The starting design was a 93-residue minibinder directed at a polyketide cyclase from Actinomycetes.

Target sequence: MARLPDEVVAAIGRITIAAGDLELILAWIGADQAGGNAFEVLARPGEPVRAARGSVEFATPEYRQAYLPVVEIAAKLLAKRHAVVSAMWVSEAPDESERRWELLDDKTHVRQLVDPRALDELSRQLLEARNRLVAIVTAQLNNDPVPAP

Starting design: HLEDLGPEGLERYKKARHLKRKTNFLVIEFVTALKKFAAAPSPELEEAMEGYLEEIEELEKEIEPELAEKIREEREFLREVLEALVEAAGEAA

Co-folded model of the target and the binder:
């Protein structure tokens, strides 16, 4: 029985944590317009991005322009997270010392060779997107100028 | 209906909504720090969480009493969670 390498498992864990944090701030942004509950938004798959897109349209032009590109970056990164966590992980190496792990997309059946550094880059990008959203939210809540990119 | 409010009523509504938005954001930041603390305890994360609770407490002073009571109950629950995690981290040390 083959197991994923520890470094791949750890990288997936970091992606999962970073994606959860990003989804939570998106859920807050999305819930803000309706006066709703961010945790209820978070519980529905895909809803944090959808709701945030809707809410951003009601921000003043300056904040809307800051939000829009980051929300769209976040959507793309979360789609990559989904691909990583939903994939079937396969290995075709003849023995364990030469084993290479591939990600098999559950919808397209395309195979990709796993690179732990690419997985860690995804978690870094998720965190960066989250931090950019938090900075915009903080500025908006304090009536401060939109933070520099 | 918001259109039925006079100018003073609309301003009170906007202020209350703004304060609720700030409080909810601080709760989100507390929860984010809490998850990180649970995975890897640190004094920096504990200090951050205490700071978020202090900011919420200050906002309670500006909020109407009925809503402030609800916020206080939530803040007290979050403090209980923080204290439990800090205690658990100290026992594991």
């Amino acid at each position: 029985m083959a197991r994923l390498p520890d470094e791949v498992v750890a990288a997936i864990g970091r992606i999962t944590i970073a994606a959860g944090d990003l989804e939570l701030i998106l859920a807050w942004i999305g819930a803000d317009q309706a006066g709703g509950n961010a945790f209820e938004v978070l519980a529905r798959p895909g809803e944090p991005v959808r709701a945030a897109r809707g809410s951003v349209e009601f921000a003043t032009p300056e904040y809307r322009q800051a939000y829009l590109p980051v929300v769209e970056i976040a959507a793309k990164l979360l789609a990559k997270r989904h691909a990583v966590v939903s994939a079937m992980w396969v290995s075709e190496a003849p023995d364990e010392s030469e084993r290479r792990w591939e990600l098999l997309d559950d919808k397209t059946h395309v195979r990709q060779l796993v690179d732990p550094r690419a997985l860690d880059e995804l978690s870094r990008q998720l965190l960066e997107a989250r931090n950019r959203l938090v900075a915009i939210v903080t500025a908006q809540l304090n009536n401060d100028p939109v933070p520099a990119p | 209906h918001l259109e039925d409010l006079g100018p003073e009523g609309l301003e009170r509504y906007k202020k209350a909504r703004h304060l609720k938005r700030k409080t909810n954001f601080l709760v989100i930041e507390f929860v984010t720090a809490l998850k990180k603390f649970a995975a890897a305890p640190s004094p920096e994360l504990e200090e951050a969480m205490e700071g978020y609770l202090e900011e919420i407490e200050e906002l309670e002073k500006e909020i109407e009493p009925e809503l402030a009571e609800k916020i206080r109950e939530e803040r007290e629950f979050l403090r209980e969670v923080l204290e439990a995690l800090v205690e658990a981290a100290g026992e594991a040390a």

All structures and binding outcomes described here were computational estimates, and none was measured.

The binder lay with its first helix across a helical face of the target. In the middle, binder F25 sat among target I25, W28, V134, V137 and L141, and binder I28 met target L24, W28 and F39. Salt bridges flanked this hydrophobic patch: binder R21 with target D32 on one side, and binder E29 with target R130 and binder K35 with target D21 on the other. Each mutant was made from the working design, the best binder up to that point.

The first mutation was T to Q at position 32, in the interface helix. The threonine had rested against target D21 and hydrogen-bonded to target R130. With glutamine, the predicted affinity for the target fell. The new side chain kept both contacts, reached target L24 and added a hydrogen bond to the backbone of target D21, so the contacts did not explain the drop. Threonine stayed.

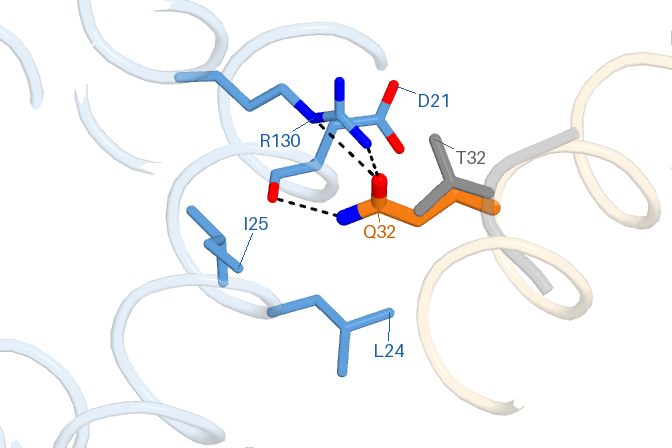
T to Q at position 32, with the old side chain in gray, the new one in orange, and target D21, L24, I25 and R130 in blue. Throughout, dashed lines are the polar contacts of just the one model drawn; the text counts only contacts that most of the models share.

Next came R to I at position 21, where arginine had paired with target D32 and leaned on target L141. This variant showed greatly reduced predicted binding, and it could not be placed reliably on the target. Isoleucine is short, branched and uncharged, so loss of the salt bridge was a likely cause.

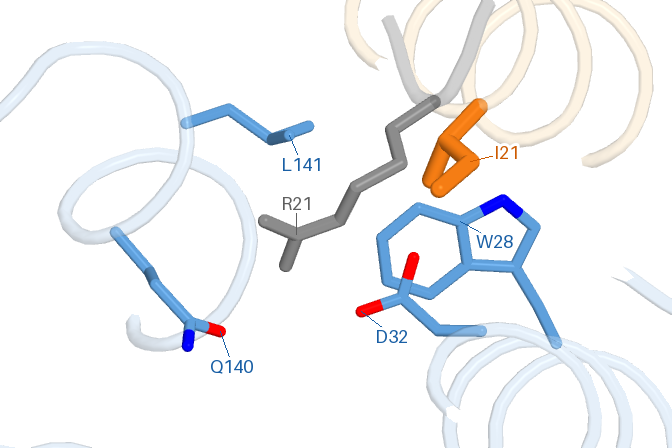
R to I at position 21, overlaid on the earlier pose, with target W28, D32, Q140 and L141.

R to Y at position 21 replaced the same link to target D32 and L141. The computed effect on target engagement was a steep decline from the working design, and no dependable pose emerged. Tyrosine has length and a hydrogen-bonding hydroxyl, but these apparently could not stand in for a positive charge beside the aspartate.

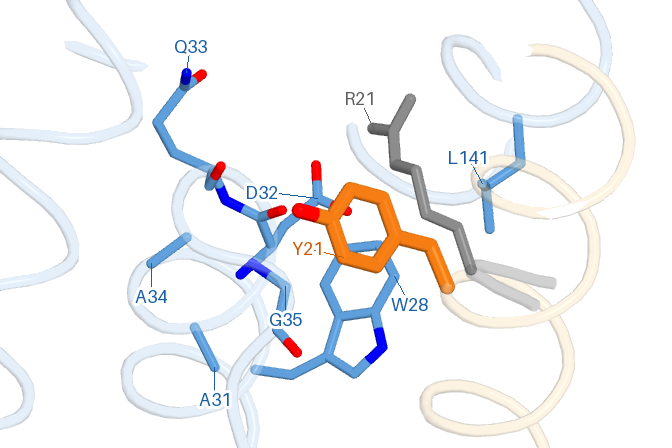
R to Y at position 21, overlaid on the earlier pose, near target W28, D32, Q33 and L141.

Two helical turns along, E to A at position 29 changed a residue that had formed a salt bridge with target R130 and lain against target V134. With alanine, predicted affinity fell sharply, and the binding geometry became uncertain. A methyl group would probably reach neither partner, and this mutant could not show whether charge or packing mattered more.

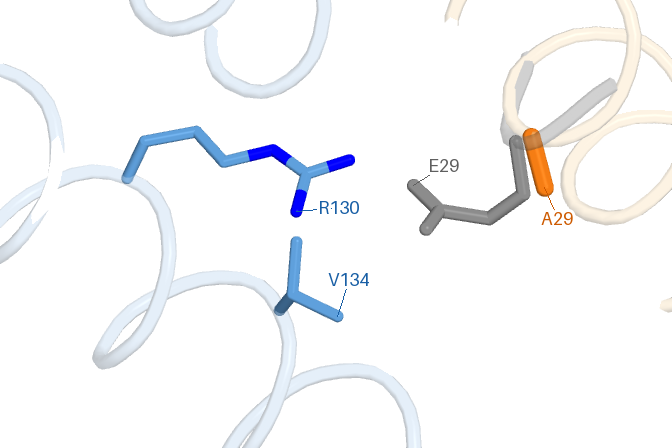
E to A at position 29, with target R130 and V134.

A double mutant combined R to M at position 21 with N to I at position 24. The arginine had engaged target D32 and L141, while the asparagine, one turn away, had only grazed target W28. The variant showed much weaker modelled binding and had no trustworthy pose. Losing the arginine could have been enough, so the isoleucine's contribution remained unknown.

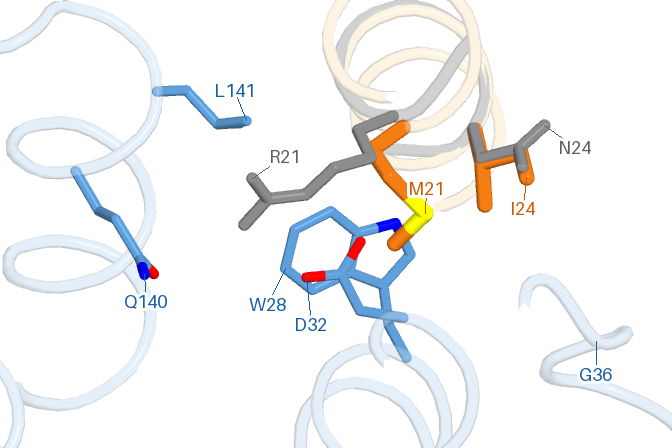
R to M at position 21 and N to I at position 24, overlaid on the earlier pose, near target W28, D32 and L141.

T to W at position 32 put a large ring where threonine had contacted target D21 and R130. Predicted engagement was comparable to that of the working design. The tryptophan spread over target D21, L24, I25, R130 and V134, but the hydrogen bond to R130 disappeared. Binder E29 also lost its salt bridge, binder R21 its packing with target L141, and binder I28 its contact with target F39. Gains and losses may have cancelled, and the mutation was not kept.

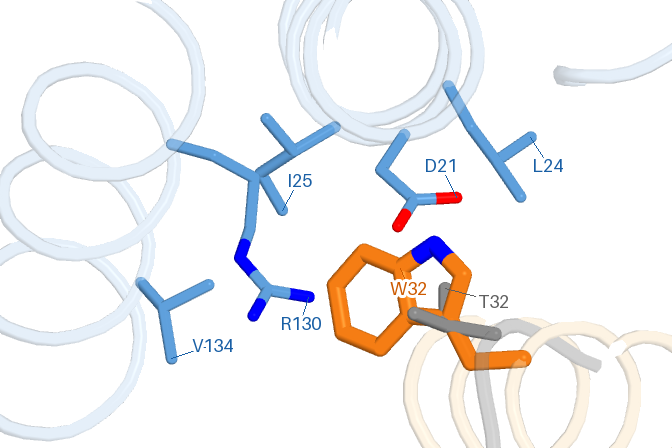
T to W at position 32, with target D21, L24, I25, R130 and V134.

H to Y at position 18 was paired with F to I at position 25. The histidine, earlier in the same helix, had touched target L141 and hydrogen-bonded to its backbone, and the phenylalanine had filled the central hydrophobic patch. With both mutations, computed affinity dropped steeply, and the complex could not be modelled with confidence. Removing the central ring was a plausible cause, though the two effects were not separable.

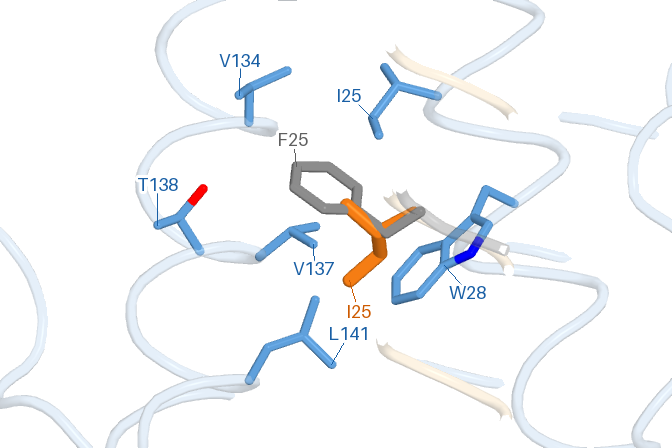
F to I at position 25, overlaid on the earlier pose, among target I25, W28, V134, V137 and L141.

F to V at position 25 changed only the residue that had contacted target I25, W28, V134, V137 and L141. The valine variant showed far poorer predicted binding and no reliable placement. Hydrophobic character alone seemed insufficient, probably because a small branched side chain could not span the surface that the ring had covered.

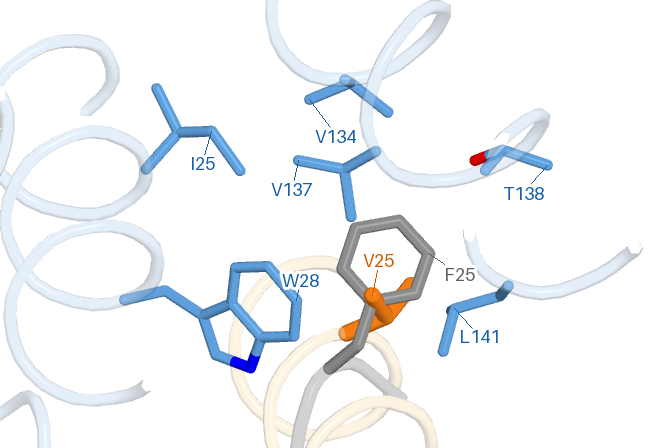
F to V at position 25, among target I25, W28, V134, V137, T138 and L141.

R to F at position 21 returned to the arginine beside target D32 and L141. The effect on modelled engagement was a large reduction, with the pose left unresolved. Phenylalanine could in principle pack against the leucine, but it offered nothing to the aspartate, which again suggested a need for the charge.

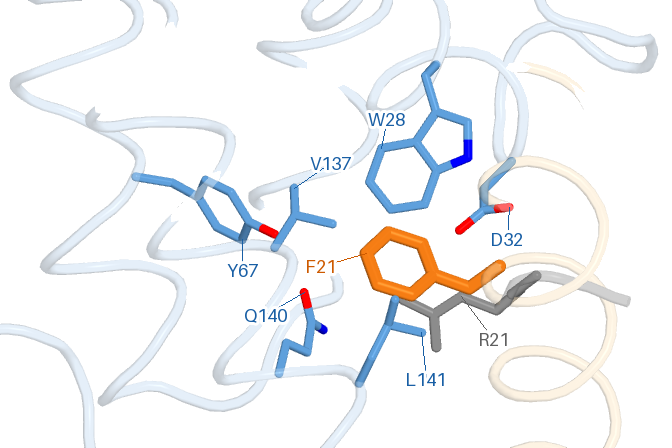
R to F at position 21, near target W28, D32, V137 and L141.

Farther along the helix came K to N at position 36, where lysine had made only glancing contact with target D21. With asparagine, predicted affinity rose. The new amide hydrogen-bonded to target D21, and a short polar group may have met that carboxylate more readily than a long, flexible lysine could. This mutant became the working design.

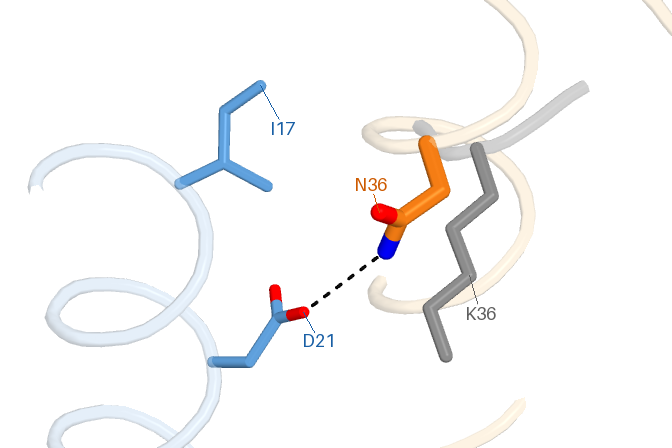
K to N at position 36, with target I17 and D21.

N to S at position 24 altered the asparagine that had brushed target W28. The serine variant showed improved predicted binding. Serine formed a hydrogen bond to target W28, and binder I28 gained contact with target I25. The small hydroxyl probably fitted better beside the indole and may have let the helix settle closer. It was carried forward together with binder N36.

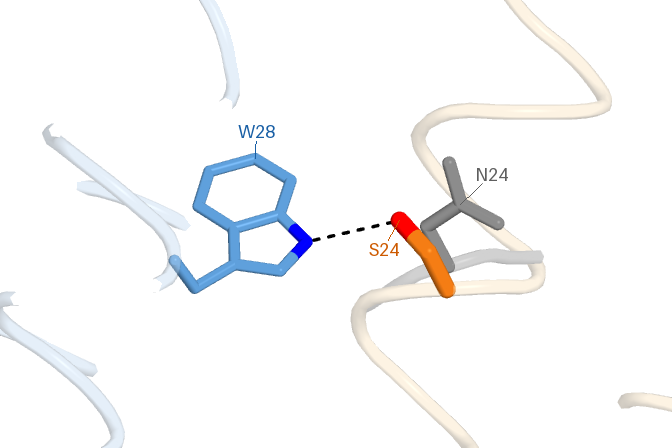
N to S at position 24, with target W28.

On this background, R to V at position 21 removed the side chain that still bridged to target D32 and touched target L141. Computed engagement fell far below that of the working design, and no credible pose was obtained. The hydrogen bonds gained at binder positions 24 and 36 had apparently not made the arginine dispensable.

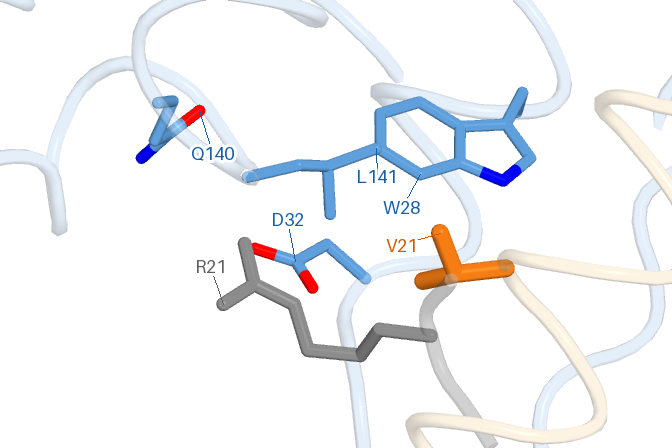
R to V at position 21, with target W28, D32, Q140 and L141.

R to F at position 21 was then combined with S to L at position 24. The arginine had contacted target D32 and L141, and the serine had hydrogen-bonded to target W28. With this pair, predicted affinity fell heavily and the binder's position was uncertain. Neither new side chain could supply the old polar interaction, but phenylalanine alone had already been very costly, so leucine's share could not be judged.

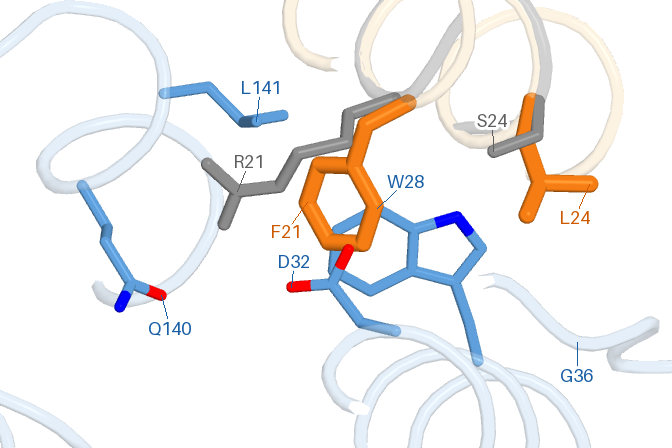
R to F at position 21 and S to L at position 24, overlaid on the earlier pose, near target W28, D32 and L141.

Another double mutant carried I to V at position 28 and I to S at position 63. Binder I28 had packed against target L24, I25, W28 and F39, whereas binder I63 lay in a loop without persistent target contact. The variant showed stronger predicted binding. Valine retained only target L24 and W28, and the serine likewise made no lasting contact, so the contacts did not account for the gain. Less crowding at the interface or a more favorable loop was possible, but neither mutation was tested alone. Both entered the working design.

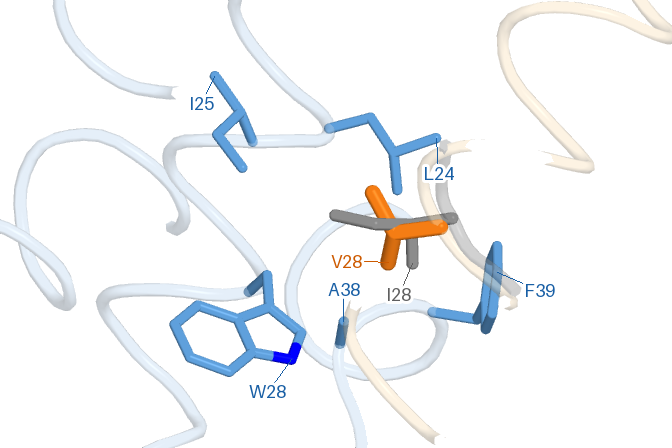
I to V at position 28, with target L24, I25, W28, A38 and F39.

V to W at position 28 and V to W at position 31 followed together. Binder V28 had touched target L24 and W28, and binder V31, a turn later, target L24 and F39. The predicted effect on engagement was a large loss. The tryptophan at position 28 contacted target L24, W28, A38, F39 and L42 and hydrogen-bonded to the L24 backbone, but the one at position 31 found no steady partner. Binder T32 and K35 gained contact with target L24, while binder V27 lost target F39 and binder E29 lost target V134. The added bulk may have shifted the helix out of its preferred seat.

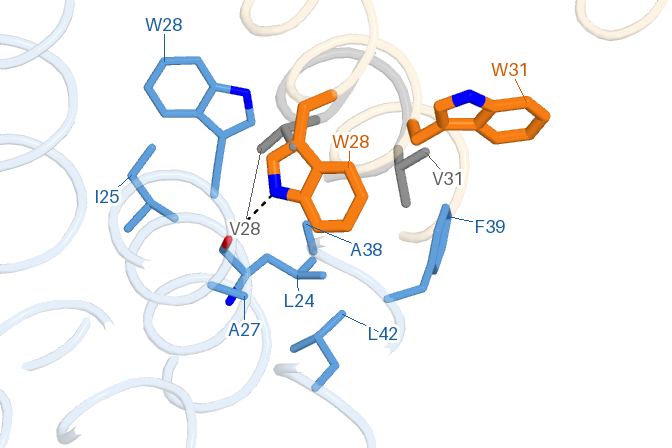
V to W at positions 28 and 31, near target L24, W28, A38, F39 and L42.

S to A at position 24 was paired with F to M at position 25. The serine had hydrogen-bonded to target W28, and the phenylalanine had covered that residue and the central patch. With these mutations, modelled affinity fell sharply. Alanine scarcely reached target W28, and methionine lost it while keeping target I25, V134, V137 and L141. Binder T32 gained a hydrogen bond to target R130, but binder K22 and E29 lost their packing with target L141 and V134, respectively. A loosened hold on the target tryptophan was a likely reason, and either mutation could have contributed.

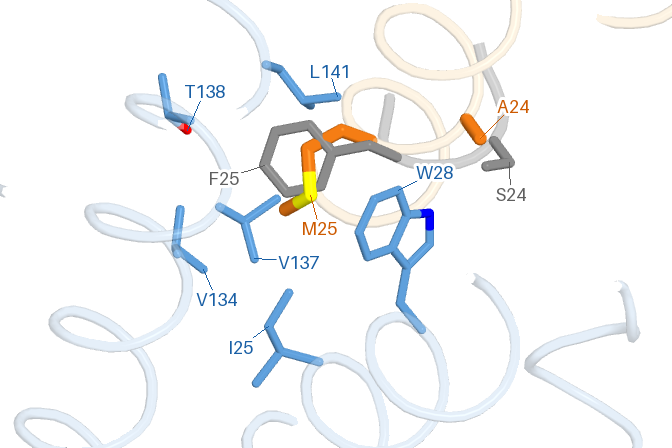
S to A at position 24 and F to M at position 25, among target I25, W28, V134, V137 and L141.

N to Y at position 36 came with A to S at position 39. The asparagine had hydrogen-bonded to target D21, and the alanine, a turn beyond it, had lightly touched target I17. This variant showed reduced predicted binding. Tyrosine still hydrogen-bonded to target D21 and packed against it and target I17, but serine made no stable contact and binder V31 lost target L24. The ring may have nudged the helix, although the serine could also have been responsible.

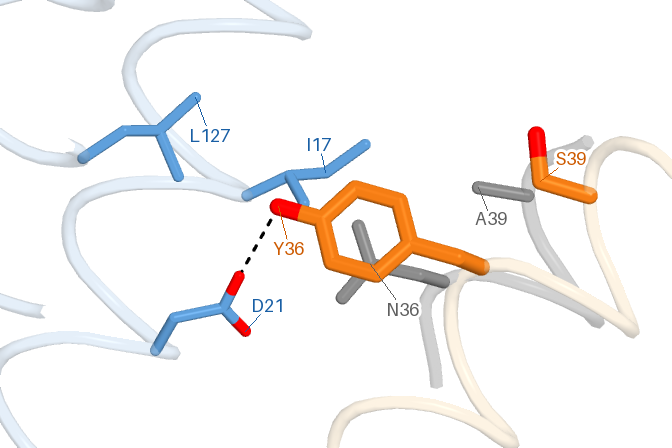
N to Y at position 36 and A to S at position 39, with target I17, D21 and L127.

E to L at position 29 replaced the glutamate that had paired with target R130 and rested on target V134. Computed engagement stayed about level with the working design, which was retained. Leucine lost the salt bridge but preserved the contact with target V134. Set beside the alanine mutant, made on an earlier background, this suggested that enough side chain to pack mattered more here than charge.

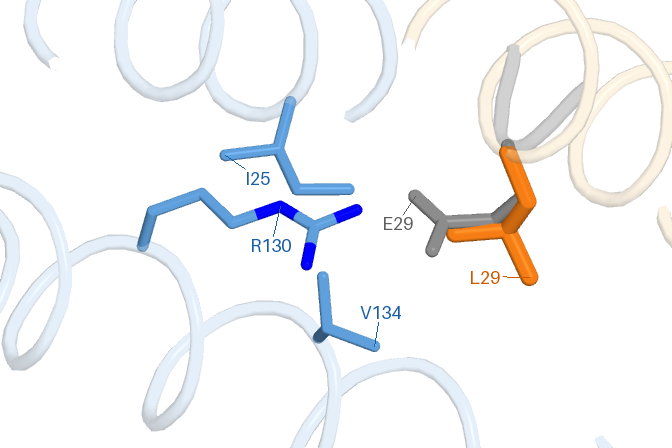
E to L at position 29, with target I25, R130 and V134.

The best design overall carried N to S at position 24, I to V at position 28, K to N at position 36 and I to S at position 63. Its predicted binding was far better than that of the starting design, and its interface was modelled with confidence.

Final design: HLEDLGPEGLERYKKARHLKRKTSFLVVEFVTALKNFAAAPSPELEEAMEGYLEEIEELEKESEPELAEKIREEREFLREVLEALVEAAGEAA

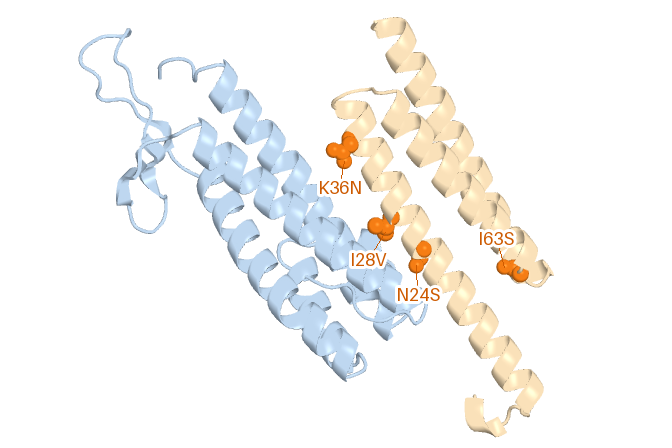
The whole final complex, with the target in pale blue, the binder in pale orange and the side chains that differ from the start as orange spheres.

For this target, the predictions favored a helix with a hydrophobic center and polar anchors on either side. The clearest preferences on the binder were arginine at position 21, paired with target D32, and phenylalanine at position 25, spanning target I25, W28, V134, V137 and L141. Short hydrogen-bonding residues suited position 24, with serine facing target W28, and position 36, with asparagine joining binder K35 at target D21. Position 29 accepted glutamate or leucine, both long enough to reach target V134. Compact valines at positions 27, 28 and 31 covered the surface formed by target L24, W28 and F39, and neither replacement improved on threonine at position 32.

The predictions disfavored uncharged replacements at position 21, a small side chain at 25 or 29, glutamine at 32, paired tryptophans at 28 and 31, and tyrosine at 36 combined with serine at 39. Larger residues that touched more of the target brought no predicted gain, and they often came with lost contacts elsewhere along the helix.